The target is integration host factor subunit beta.

Target sequence: MRKADLINQISDKTGIPKVDVLVTLETMFKEVKSSLAAGENIYIRGFGSFITKKRAAKIGRNIKKNIAVEIPEHFIPAFKPAKEFMQEIKSSKNIKENSEKGDENEEMA

Starting binder sequence: GLSAQEAISIAFGLSVKVFLESYKFHSLKDAGNAMANFMVDFFKEIFGGEYSDDGIKEMRKDQRAETIEFFSKVFAEIKKENQ

Backbone model:
């Protein structure tokens, strides 16, 4: 789903004009970015949390310049679904029960 | 008007609802990958200029692990309820 689809859905549900939804959503993205950049998690009751995870320093490569580059210790954002989000999924009519074969599959690529 | 917190909750809640309403998957791995890709695309919209391609790959791998583990718990609970 894309940002435009999200704007349309919010506008339809709230009655707020699409342009006002766009500005609000972009402000929200800025606040999420600022909070996570400062190392502060965002907890959304009923859905989950935006968190940061620490990654160790490593050696990368700039392929265009063919040089080794040190990638310093850094953080990546992640989303952790909450228990209440599980209830949303369990009530969904689009979820099929035959996913047990996926559990037997090996590691992710 | 909406507060910033209310806007975040509504925007994210609707994003999840639209994902659940429009997504059909055939396996736990498929569901986990699709949710992870949705979340990473969301982060790329927010943070695109601040993460390298390697950083985005790390994000995607980590998010896949989280979402596959989450969906594993969901399907285990559905299976128990059907017994």
């Amino acid at each position: 789903m894309r940002k435009a689809d999200l704007i349309n859905q919010i506008s339809d549900k709230t009655g707020i004009p699409k342009v006002d939804v766009l500005v609000t959503l972009e402000t929200m993205f800025k606040e999420v970015k600022s909070s996570l950049a400062a190392g502060e998690n965002i907890y959304i009751r009923g859905f989950g949390s935006f968190i940061t995870k620490k990654r160790a320093a490593k050696i990368g490569r700039n392929i265009k310049k063919n040089i080794a580059v040190e990638i310093p210790e850094h953080f990546i954002p992640a989303f952790k679904p909450a228990k209440e989000f599980m209830q949303e999924i369990k009530s969904s009519k689009n979820i099929k029960e035959n996913s047990e074969k996926g559990d037997e599959n090996e590691e992710m690529a | 008007g909406l507060s910033a917190q209310e806007a975040i909750s509504i925007a994210f809640g609707l994003s999840v609802k639209v994902f659940l309403e429009s997504y059909k998957f055939h396996s736990l791995k498929d569901a986990g990958n699709a949710m992870a890709n949705f979340m990473v695309d969301f982060f790329k919209e927010i943070f695109g200029g601040e993460y390298s391609d390697d950083g985005i790959k790390e994000m995607r791998k980590d998010q896949r692990a989280e979402t596959i583990e989450f969906f594993s718990k969901v399907f285990a609970e559905i299976k128990k309820e059907n017994q």

All structures and outcomes here are computed by a prediction model, not measured in an assay.

The first trial is L28Y, in the binder's second helix, and it scores far above the starting design. The model cannot place the starting binder on the target with confidence, and the new tyrosine makes no consistent target contact, so the contacts do not explain the gain. This variant becomes the parent sequence, on which further replacements are made and against which they are compared.

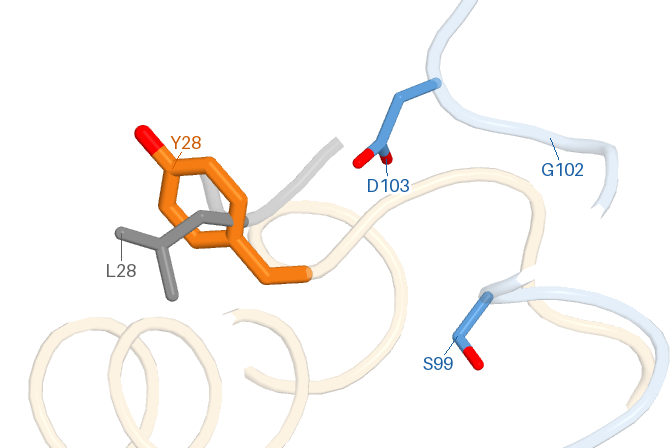
L28Y near target S99, G102 and D103, with the old side chain in gray, the new one in orange and target residues in blue. The close-ups each come from a single predicted structure, whose polar contacts are dashed; the text counts only contacts that most of the models share.

With L20K+F43I, predicted binding is greatly reduced. In the parent sequence, L20 of helix 1 rests on target I89 and makes a backbone hydrogen bond to target N94, while F43 of helix 2 lies against target F50, P77, A78 and F79. The variant has no reliable placement. Either a charge beside I89 or the loss of a ring from the hydrophobic patch could be responsible, and neither replacement is kept.

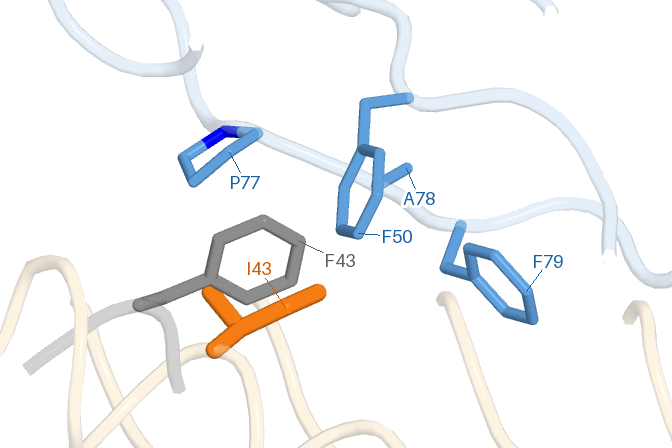
F43I with target F50, P77, A78 and F79.

G55D, in helix 3, leaves predicted binding essentially unchanged. The glycine has no stable contact, whereas the aspartate hydrogen-bonds to target H74 and touches target I76. Among other shifts, however, binder E58 loses its own bond to H74, and binder D62 its salt bridge with target K53. Gains and losses may cancel, and the parent sequence keeps G55.

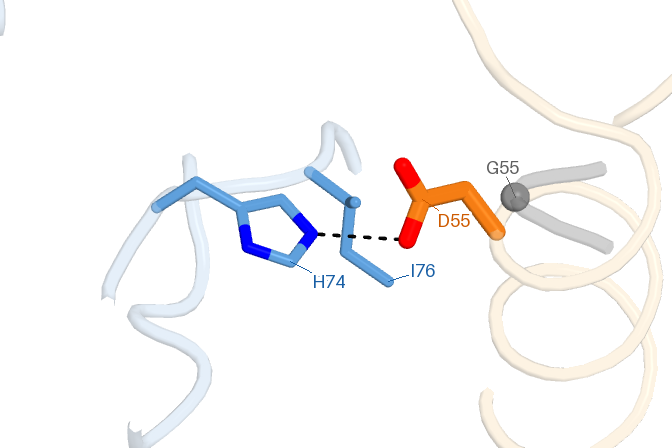
G55D with target H74 and I76.

The A4I variant scores far below the parent sequence. A4, near the start of helix 1, sits against target E31, and with isoleucine there the model finds no dependable binding position. A larger, branched side chain may not fit the space, so alanine stays.

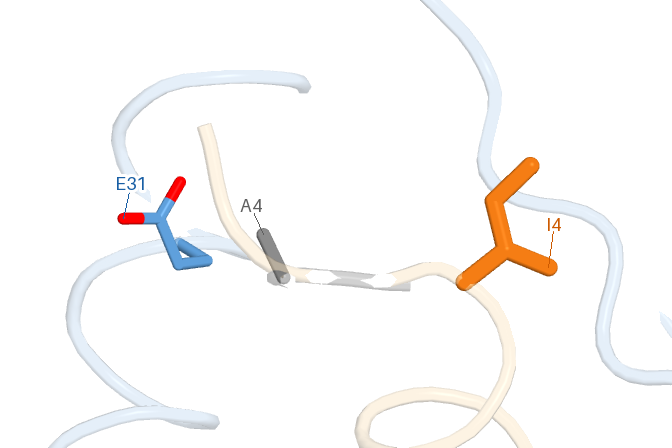
A4I beside target E31, with the variant overlaid on the parent's pose.

For H26K+D62E, predicted binding is sharply reduced. Binder loop position 26 only grazes the target, at G102 and D103 before and at K96 and N98 after. In helix 3, E62 retains the aspartate's salt bridges with target K53 and R55 and its contact with I76, though its packing moves from K53 to R55. These modest shifts do not account for so large a drop. The pair is set aside.

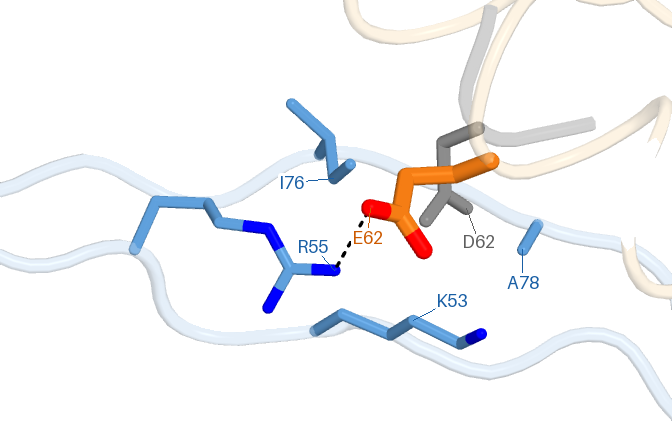
D62E with target K53, R55, I76 and A78.

Next comes S9F in helix 1, which scores far below the parent sequence and is not kept. The serine only brushes target I44, and the phenylalanine variant cannot be placed with confidence. Although I44 is hydrophobic, a rigid, bulky ring may crowd this spot.

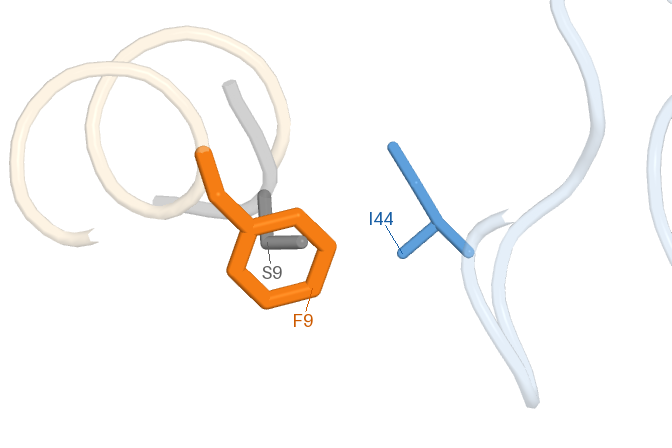
S9F beside target I44.

F47L strongly reduces predicted binding. F47, in helix 2, nestles against target K33, L36 and P77, and the modelled complex becomes uncertain with leucine. Leucine is also hydrophobic, which suggests that the site needs the ring's reach or flat shape. F47 is retained.

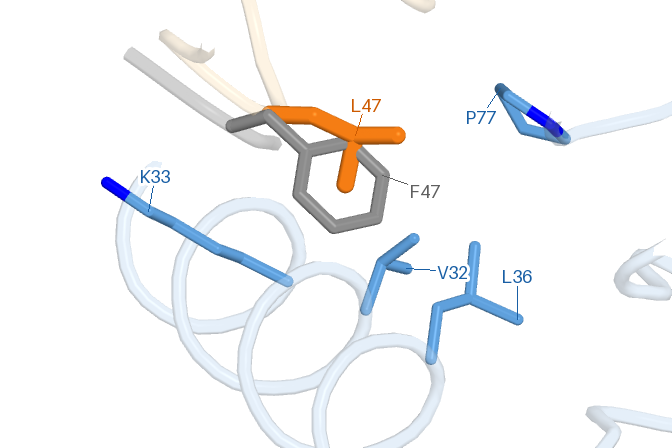
F47L with target V32, K33, L36 and P77.

With I8M, the design scores below the parent sequence. From helix 1, I8 touches target M28, E31, I42 and I44, whereas methionine keeps only M28. Binder A11 and K73 also lose contact with target M28 and M86 respectively, although binder K17 gains a salt bridge with target E88. The branched isoleucine probably fills this hollow better than a flexible chain, and it stays.

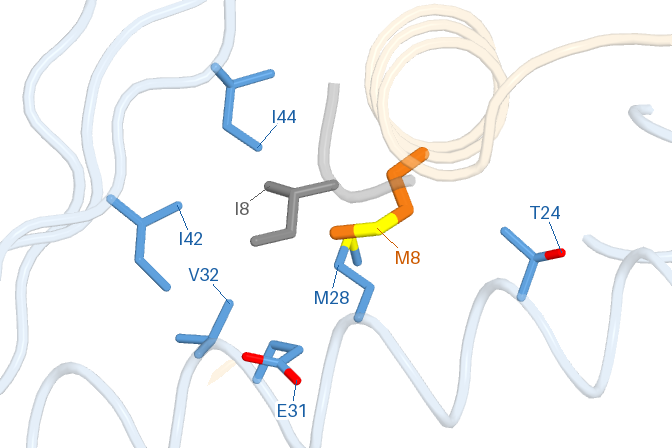
I8M with target T24, M28, E31, V32, I42 and I44.

Predicted binding falls steeply with S27N+F70M. Binder loop residue S27 has no regular partner on the target, but F70 in helix 3 is set among target P81, F85, M86 and I89. The variant lacks a reliable pose and is dropped. Loss of the ring is the likelier cause, though the trial does not separate the replacements.

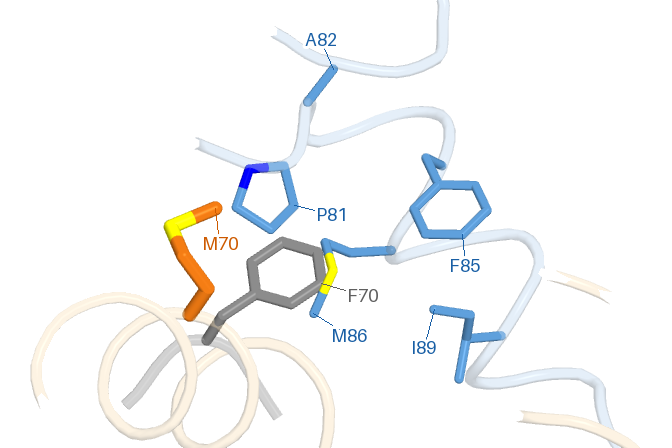
F70M with target P81, A82, F85, M86 and I89.

E58Y+E77Y, both in helix 3, scores far below the parent sequence. E58 hydrogen-bonds to target H74 and leans on target I76, while E77 lightly touches target K90. With two tyrosines, the binder's position is uncertain. Added bulk or lost negative charge near basic target residues could matter at either site, and both glutamates remain.

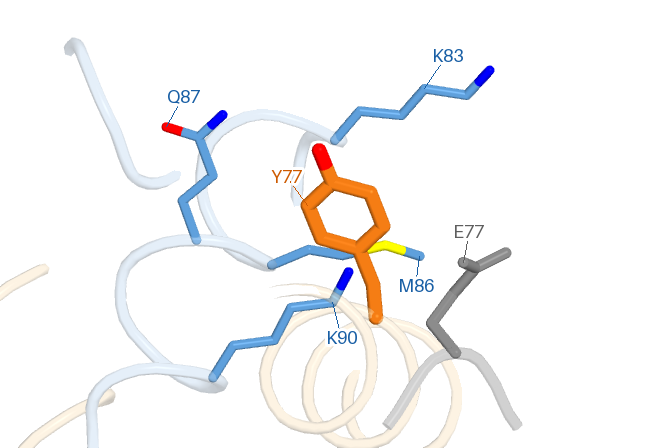
E77Y overlaid on the parent's pose, with target K83, M86, Q87 and K90.

In the V18S+F42D trial, predicted binding is greatly reduced. V18 in helix 1 contacts target M1, L6, Q9 and I10, and F42 in helix 2 covers target L6, M28 and F29. Both replacements put small polar groups against a largely nonpolar surface, so either may explain why the model no longer settles on a complex. Neither is carried forward.

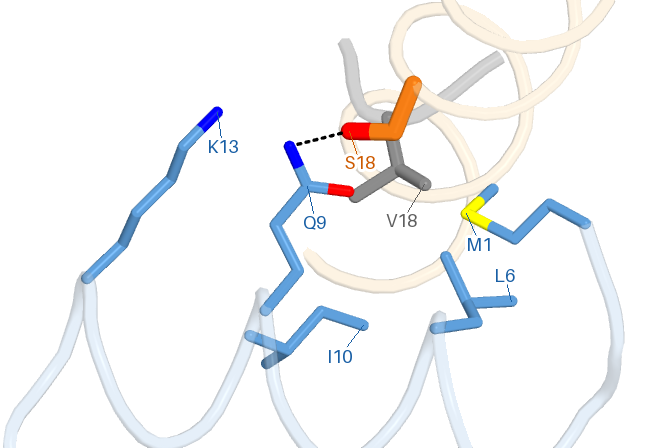
V18S with target M1, L6, Q9, I10 and K13.

L14A+M59I scores about level with the parent sequence. In helix 1, alanine still reaches target I10, as leucine does. In helix 3, isoleucine keeps the methionine's contact with target P77 and adds I76, while elsewhere binder S22 loses a hydrogen bond to target Q9. The preserved nonpolar contacts may be why the pair is tolerated, but it is not adopted.

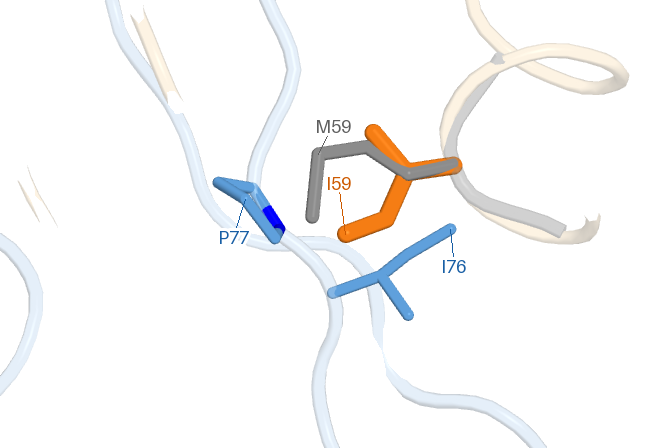
M59I with target I76 and P77.

F12D reduces predicted binding by a wide margin. F12 projects from helix 1 into a cluster of target I44, F47, F50 and F79, and the aspartate variant has no trustworthy placement. Removing aromatic packing and burying a charge without a partner are both likely to be costly, so F12 stays.

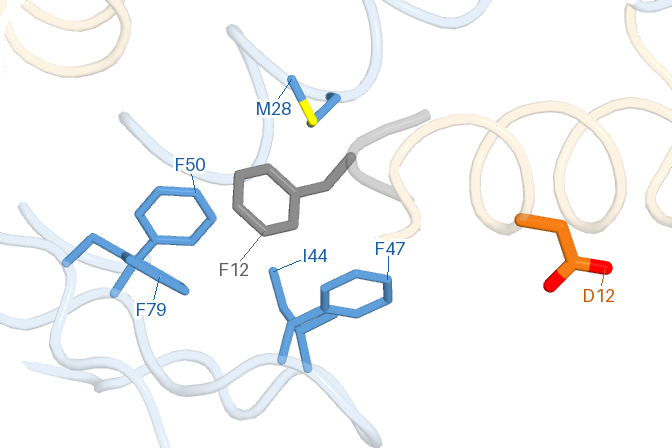
F12D overlaid on the parent's pose, with target M28, I44, F47, F50 and F79.

The Y23M+F43K variant scores far below the parent sequence. Binder loop residue Y23 makes a backbone hydrogen bond to target N94, and binder F43 occupies the patch of target F50, P77, A78 and F79. No confident complex emerges for the variant, which is discarded. Lysine seems ill suited to that nonpolar patch, but a contribution from Y23M cannot be excluded.

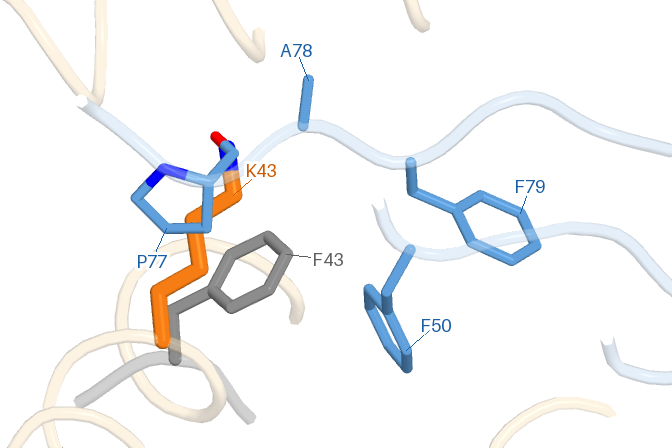
F43K with target F50, P77, A78 and F79.

With M59R, predicted binding is heavily reduced. M59 rests on target P77, and arginine leaves the binder without a reliable position. Since isoleucine is tolerated here alongside L14A, the trouble may be arginine's length or its positive charge near target K53 and R55. Methionine is kept.

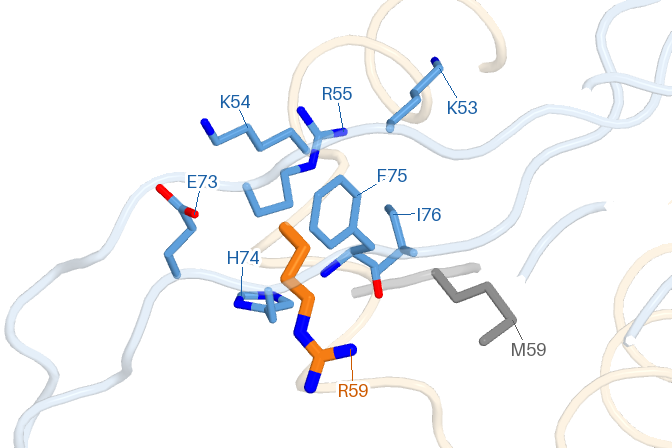
M59R overlaid on the parent's pose, with target K53 to R55 and E73 to I76.

S9E+M35F scores above the parent sequence. Where serine only skims target I44, E9 packs against both I44 and R45. Glutamate is slimmer and more flexible than the phenylalanine tried earlier, and its charge may suit the arginine, although no salt bridge is seen. In helix 2, F35 keeps the methionine's contacts with target F79 and F85, perhaps with better ring-to-ring packing. Binder L20 also gains contact with target E88, and binder F75 loses target S99. Neither replacement can be credited alone, and both are carried forward.

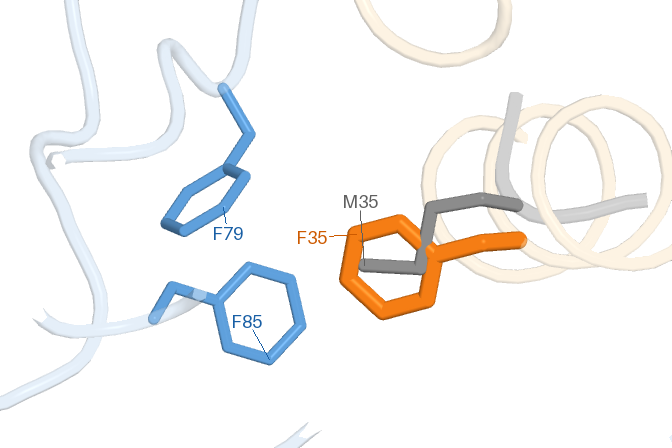
M35F with target F79 and F85.

The best design of the series is S9E+L28Y+M35F, which scores far above the start and has a confidently predicted interface.

Final binder sequence: GLSAQEAIEIAFGLSVKVFLESYKFHSYKDAGNAFANFMVDFFKEIFGGEYSDDGIKEMRKDQRAETIEFFSKVFAEIKKENQ

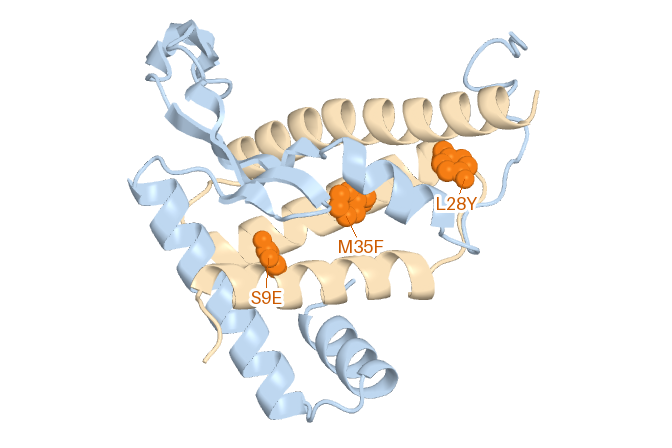
The whole final complex, with the target in pale blue, the binder in pale orange and the side chains of S9E, L28Y and M35F as orange spheres.

Against this target, the predictions favor a broad hydrophobic face rich in aromatic rings. Binder F12, F35 and F43 cover the patch built around target F47, F50, F79 and F85. Around it, binder I8 and F42 meet target M28, binder F47 meets target L36 and P77, and binder F70 meets the target helix bearing M86 and I89. Single replacements support a small residue at binder position 4, branched isoleucine at 8, phenylalanine at 12 and 47, and tyrosine at 28, which in the final model lies on target I89 and I95. The case for V18, L20, F35, F42, F43 and F70 rests on their contacts and on paired replacements, so it is less certain.

Around this core, the favored design sets acidic side chains against basic ones: binder E9 beside target R45, E58 and D62 by target R55, and E77 by target K90. Binder position 59 accepts nonpolar methionine or isoleucine. The predictions disfavor charges on the hydrophobic face, smaller substitutes for its rings, extra bulk at position 4, phenylalanine at 9 and arginine at 59. A new hydrogen bond that displaces an existing one, as with G55D, brings no predicted gain.